A tyrosine with a hydrogen-bonding hydroxyl sat on one helix of the target, a putative transcriptional regulator from Corynebacterium, amid a largely hydrophobic surface. The binder was a 92-residue minibinder. All structures were computed, as was every verdict on whether a change strengthened, weakened or maintained binding.

Target sequence: MRSTPAVNLPPSKQPALSSAELVDSQRAAQLFKVLADATRLQILYIIAHNTEREICAIDLSSALNVSAPTVTHHMKKLVDVNLVQRRKQGKWAYYAIVPKEFARVHALIASL

Starting binder: HKLGNVTPENIIEMEEAIVDLKEFLKERKRVKKKVEKLLKEAKEMKKEAGGGEEGEELEEIITIYKVMLPLLNIKYITHVMMFEQKMKKLMN

Predicted complex (target, then binder):
Amino acid sequence: MRSTPAVNLPPSKQPALSSAELVDSQRAAQLFKVLADATRLQILYIIAHNTEREICAIDLSSALNVSAPTVTHHMKKLVDVNLVQRRKQGKWAYYAIVPKEFARVHALIASL
Amino acid sequence: HKLGNVTPENIIEMEEAIVDLKEFLKERKRVKKKVEKLLKEAKEMKKEAGGGEEGEELEEIITIYKVMLPLLNIKYITHVMMFEQKMKKLMN
Repeated sequence: MRSTPAVNLPPSKQPALSSAELVDSQRAAQLFKVLADATRLQILYIIAHNTEREICAIDLSSALNVSAPTVTHHMKKLVDVNLVQRRKQGKWAYYAIVPKEFARVHALIASL
Repeated sequence: HKLGNVTPENIIEMEEAIVDLKEFLKERKRVKKKVEKLLKEAKEMKKEAGGGEEGEELEEIITIYKVMLPLLNIKYITHVMMFEQKMKKLMN
């Protein structure tokens, strides 16, 4: 028989996740799911090696030999998790690594 | 700036950047080894568990650890590229 009344007591001695830690773990899980894709990792390596210039969808499409809509699909996923930032200049979209986000995730991994 | 490579301020900034890079490389080595160990342990546990619920949970964990390694590599690449850019500016 289960003892249900004790479940309602405040767990003052139990470890608990703060609101910030819960959000960080959910964000980390989402980020790792996005990164579990070979094309998106290749995109990130290309952008990371070219930090001094803007990379547009045409550059990525040519480098990876995939269609522009395919690149746009992958870039949306990377932008949504804040690993890449998108800047529109005229009719062209340009992409760059978000260095602060990679530093945050590196620290998260280091804390494991 | 016209004398970026000879000012005392630039020399101090160069020394600080070198220390930062050394500290980063040391921490990166430590973290990478930790992830590699976690991945190896998870793979060994998966072999013993086989299929089923436990095996599927371990496969998800293995996938997470596998993506951590390229993420560490991307952080390394960007850190080194930013260091090189900073040194180039200070020397020119």

In the starting model, the binder's second helix ran from target F32 and L35, past that tyrosine, Y45, and the nearby F102, toward T51. Its first helix met the target's C-terminal residues I109, A110 and L112. Each candidate was built on the current lead, initially the starting binder, and compared with it.

The first candidate, T78I on the second helix, ranked far better and became the current lead. Threonine had touched target A48 and I97; isoleucine kept both and also reached P99 and F102. Exchanging a hydroxyl for a larger nonpolar group probably filled this hydrophobic recess more completely, although binder L71 and L72 gave up some contacts.

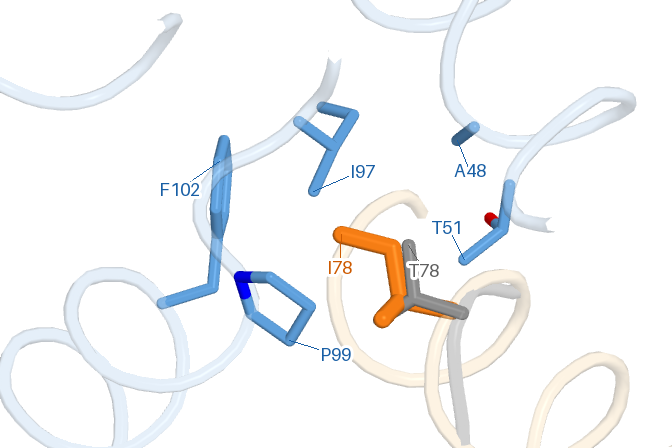
T78I beside target A48, I97, P99 and F102, with the old side chain gray, the new one orange and target residues blue. Throughout, dashed lines are the polar contacts of just the one model drawn; a bond that most other predictions lack is treated as absent in the text.

M68F, earlier in the same helix, was predicted to destabilize the complex and was dropped. Phenylalanine met the same target residues as methionine, F32, I109 and L112, and binder L71 gained I109. The contacts did not explain the decline, though a rigid ring may have been too bulky here.

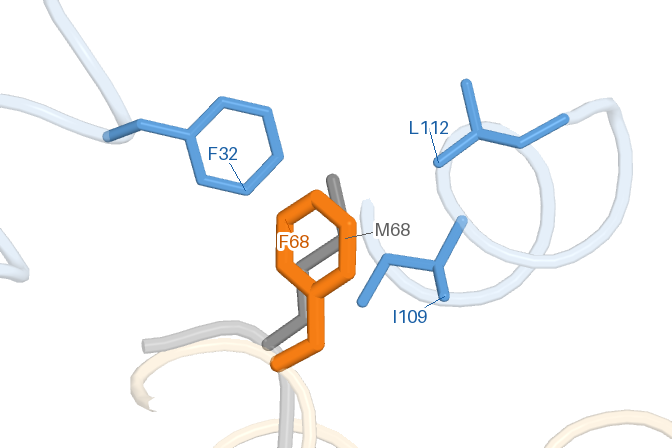
M68F with target F32, I109 and L112.

With N73L, the design ranked far worse. Asparagine had both rested against target Y45 and hydrogen-bonded to it. Leucine could only rest there, and binder P70 lost its own contact with the ring. This edge of the interface seemed to need a polar partner for the tyrosine.

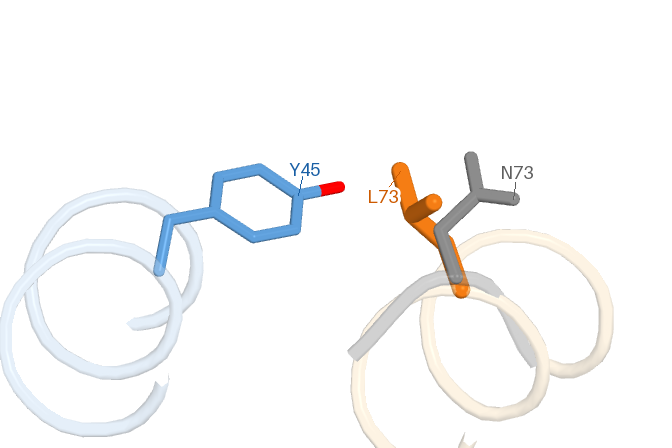
N73L with target Y45.

The combination L71Y/N73I/I77D/M81S also ranked far worse, and the binder could not be placed reliably on the target. In the current lead, binder L71 lay against target F32 and L35, N73 bonded to Y45, I77 covered Y45, A48 and H49, and M81 grazed the area around T51. Losing a hydrogen bond while putting a charge on a hydrophobic face was plausibly costly, but no single replacement could be blamed.

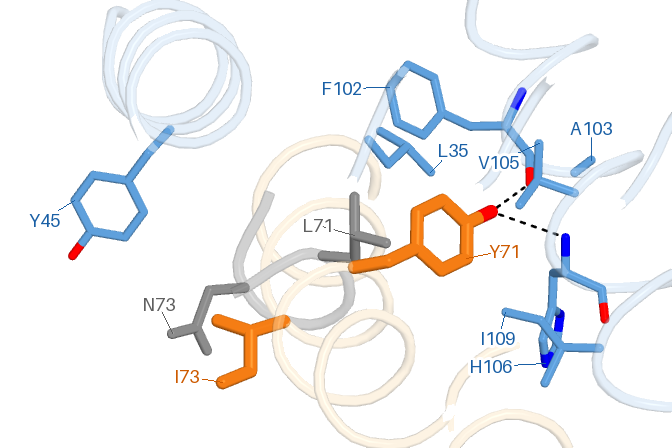
L71Y and N73I with target L35, Y45, F102 and neighboring residues.

I78L was predicted to destabilize the complex, so isoleucine stayed. Leucine retained target A48, I97 and F102 but missed P99, which also slipped away from binder M82. Since the two side chains are isomers, shape was the likely difference, with branching near the backbone suiting the recess.

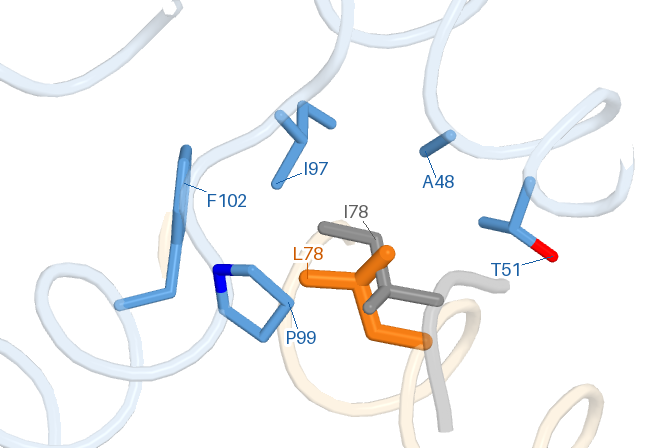
I78L with target A48, I97, P99 and F102.

On the first helix, K34I ranked far worse. Lysine had hydrogen-bonded to the backbone of target A110 and L112 and lain against L112, whereas isoleucine only brushed L112. Binder R30 picked up a bond to the A110 backbone, but N73 lost its bond to Y45. The short, branched side chain probably lacked the reach for the target's chain end.

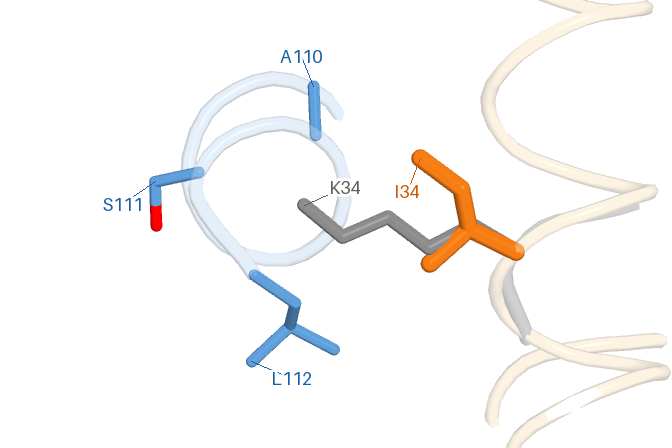
K34I with target A110, S111 and L112.

P70E was predicted to stabilize the complex and was carried forward. Proline had touched target L41 and Y45. Glutamate kept L41 and hydrogen-bonded to Y45, while binder N73 gave up that bond and I78 lost target P99. The carboxylate may have been a better partner for the tyrosine hydroxyl, and removing proline may also have regularized the second helix.

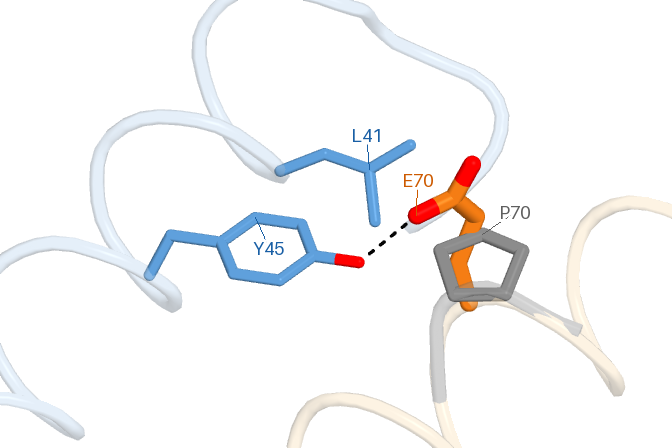
P70E with target L41 and Y45.

M82I left the ranking essentially unchanged and was not kept. Toward the end of the second helix, isoleucine preserved methionine's contact with target P99 and added T51. Either nonpolar side chain seemed adequate at this margin.

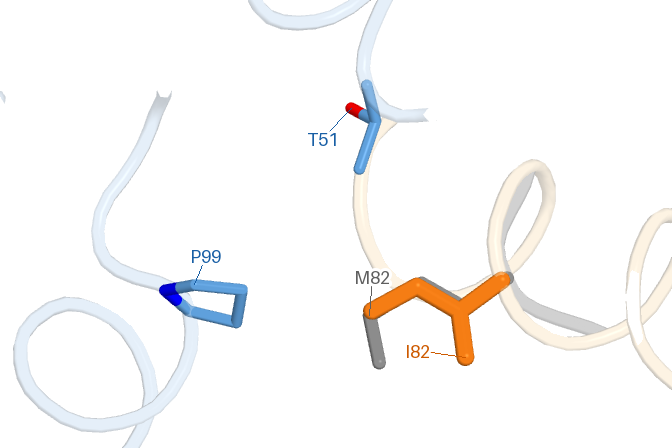
M82I with target T51 and P99.

K75R made no clear difference to predicted stability, and lysine remained. Both side chains lay across target F102, A103 and H106. Arginine's guanidinium group found no hydrogen bond on the target, suggesting that this position contributed mainly by covering surface.

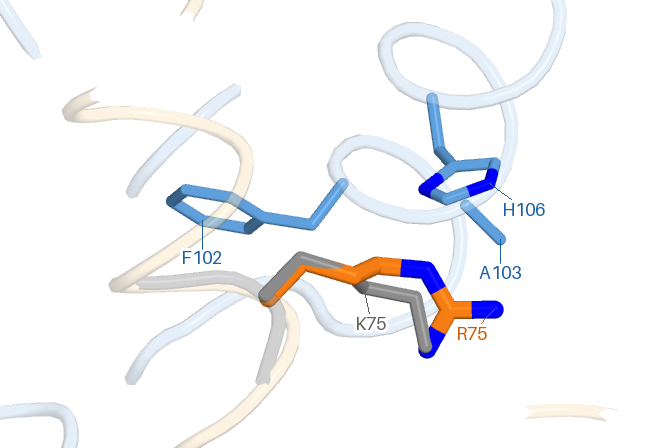
K75R with target F102, A103 and H106.

M68A/N73E/K75H/M81V ranked better and became the current lead. Binder A68 kept only target I109, releasing F32 and L112, while E73 stayed against Y45 and H75 covered the same residues as lysine. V81 settled against target H49 and T51, which methionine had merely skimmed. Elsewhere, binder L38 and Y65 gained target L112 and binder E27 reached H106, though L71 lost F32. A smaller residue 68 may have let the helices seat differently, but the credit belonged to the four replacements together.

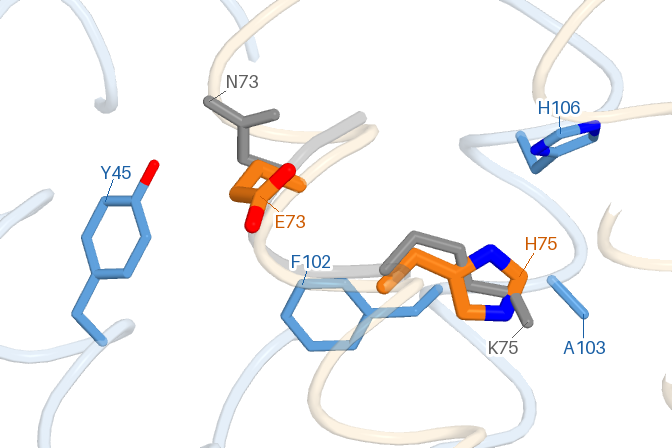
K75H and N73E with target Y45, F102, A103 and H106.

K34M ranked about level with the current lead, which kept its lysine. Methionine traded the hydrogen bond to the target A110 backbone for nonpolar contact with A110 and L112. Set beside K34I, tested on an earlier lead, this suggested that a long, flexible side chain mattered more than charge.

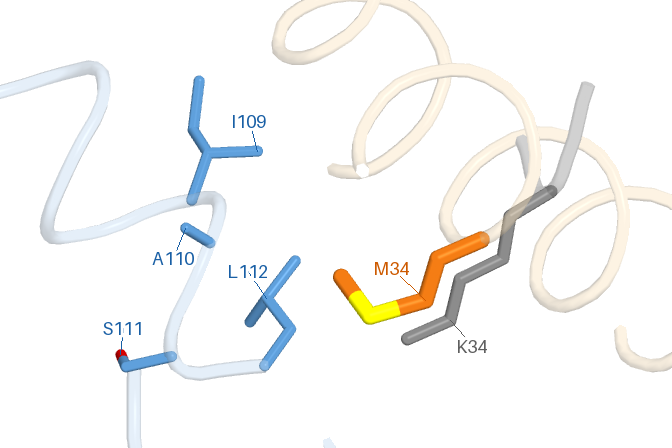
K34M with target I109, A110, S111 and L112.

L38Q/I61N/E70P/E73I was predicted to destabilize the complex. Binder Q38 exchanged leucine's nonpolar contact with target L112 for a bond to its backbone, and position 61 had no lasting target contact before or after. P70 lost the bond to target Y45 and only grazed L41, while I73 fell away from Y45. Stripping the tyrosine of both polar neighbors was a plausible cause, although these replacements were not separated.

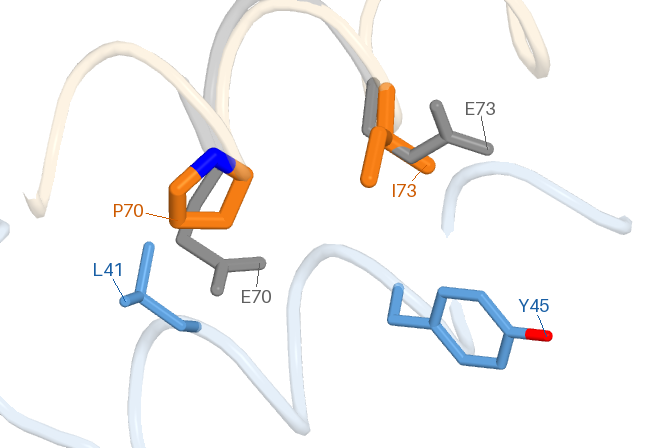
E70P and E73I with target L41 and Y45.

A68L ranked worse, so alanine was retained. Leucine kept target I109 and regained F32, and binder H75 formed a bond to H106. However, binder L38 and Y65 lost target L112, and E27 lost H106. Together with M68F, this suggested that bulk at 68 held neighboring parts of the binder away from the target's last helix.

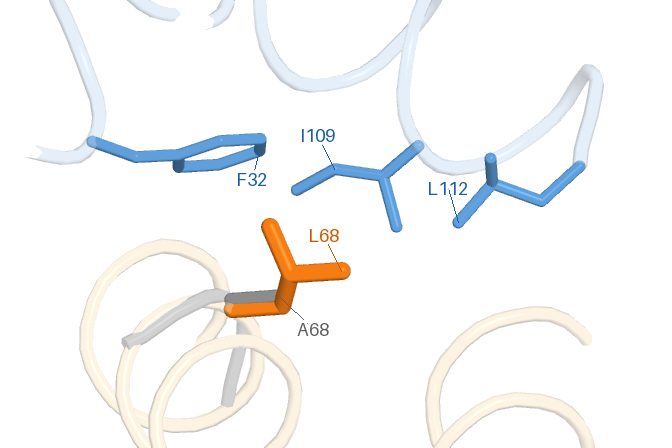
A68L with target F32, I109 and L112.

Y76K had little effect on the ranking and was set aside. Neither tyrosine nor lysine at this second-helix position made a persistent contact with the target, consistent with its indifference to such different chemistry.

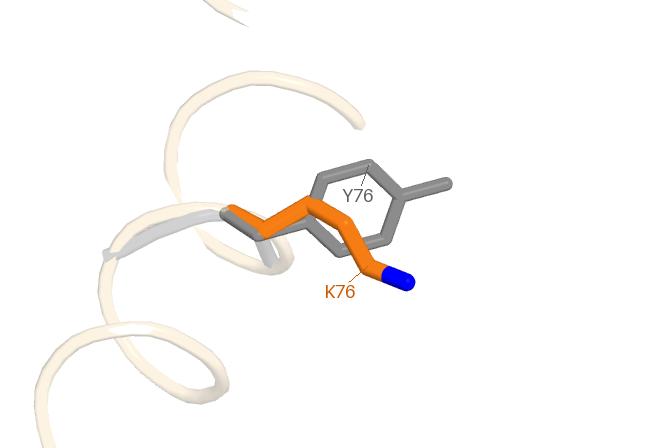
Y76K, with no target residue close enough to be drawn.

Predicted stability also held roughly steady with V31T, which was not adopted. On the first helix, threonine kept valine's contacts with target I109 and A110 but lost H106. Binder E27 left that histidine too, while R28 touched it and H75 bonded to it. The similar shape and these exchanges may have offset the added polarity.

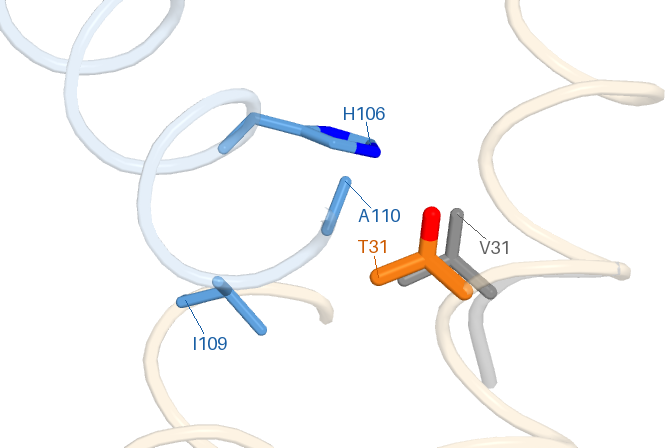
V31T with target H106, I109 and A110.

L71Y, this time alone, was predicted to destabilize the complex. Leucine had fitted among target L35, V105 and I109. Tyrosine left L35, added F102 and H106, and hydrogen-bonded to the F102 backbone, while binder I74 lost F102 and M82 lost P99. The ring probably gained its contacts at the expense of its neighbors, and leucine stayed.

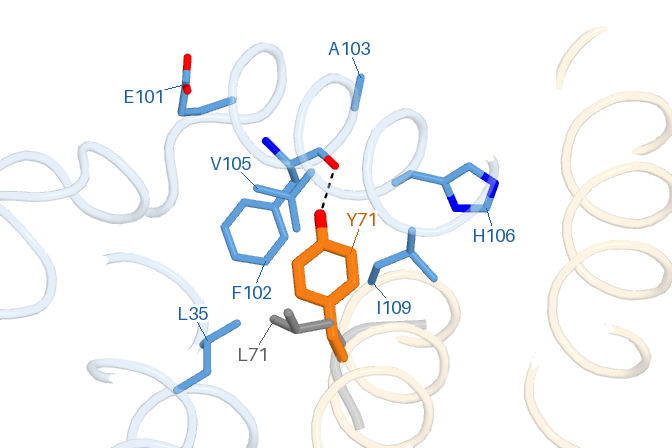
L71Y with target L35, F102, V105, H106 and I109.

I74F ranked far worse. Phenylalanine kept isoleucine's partners, target L44, Y45 and F102, and extended to L41. Binder E70 lost L41 in turn, V67 lost A36, and E27 lost H106. The larger ring likely overfilled this central pocket and disturbed the fit around it.

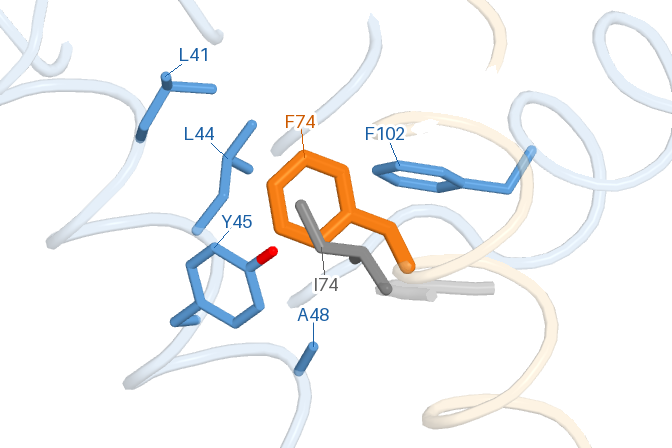
I74F with target L41, L44, Y45, A48 and F102.

The best design overall was the one produced by M68A/N73E/K75H/M81V, which also carried T78I and P70E. It ranked far better than the starting binder, and its interface was predicted with confidence.

Final binder: HKLGNVTPENIIEMEEAIVDLKEFLKERKRVKKKVEKLLKEAKEMKKEAGGGEEGEELEEIITIYKVALELLEIHYIIHVVMFEQKMKKLMN

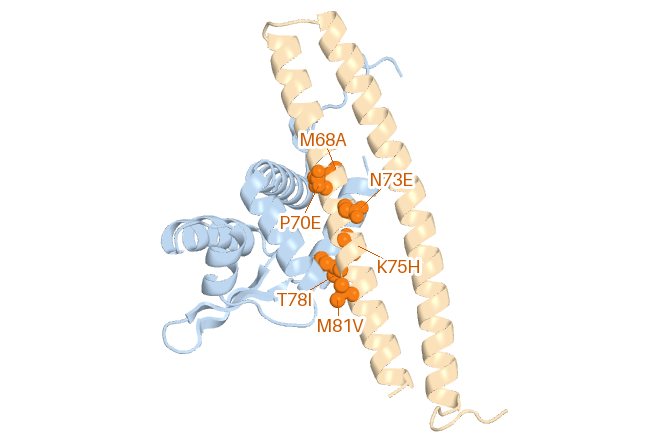
The final complex, with the target pale blue, the binder pale orange and side chains that differ from the start shown as orange spheres.

For this target, the predictions favored an aliphatic core along the binder's second helix: L71 against target L35, V105 and I109, I74 against L44, Y45 and F102, and I78 against A48, I97 and F102. Isoleucine at 78 outranked both threonine and leucine. Binder I64, V67 and I77 extended this face, though none was tested alone. Beside the core, the predictions favored polar residues around target Y45, especially a hydrogen-bonding glutamate at binder 70, with asparagine or glutamate at 73. They also favored a small residue at binder 68 and a long, flexible one at 34 to reach the target's C-terminus. Binder positions 31, 75, 76 and 82 tolerated the single replacements tried.

The predictions disfavored aromatic rings at binder 68, 71 and 74, leucine at 68, isoleucine at 34, and purely hydrophobic side chains at 73. A larger side chain paid off where there appeared to be room, at 78, but ranked worse where it displaced its neighbors' contacts.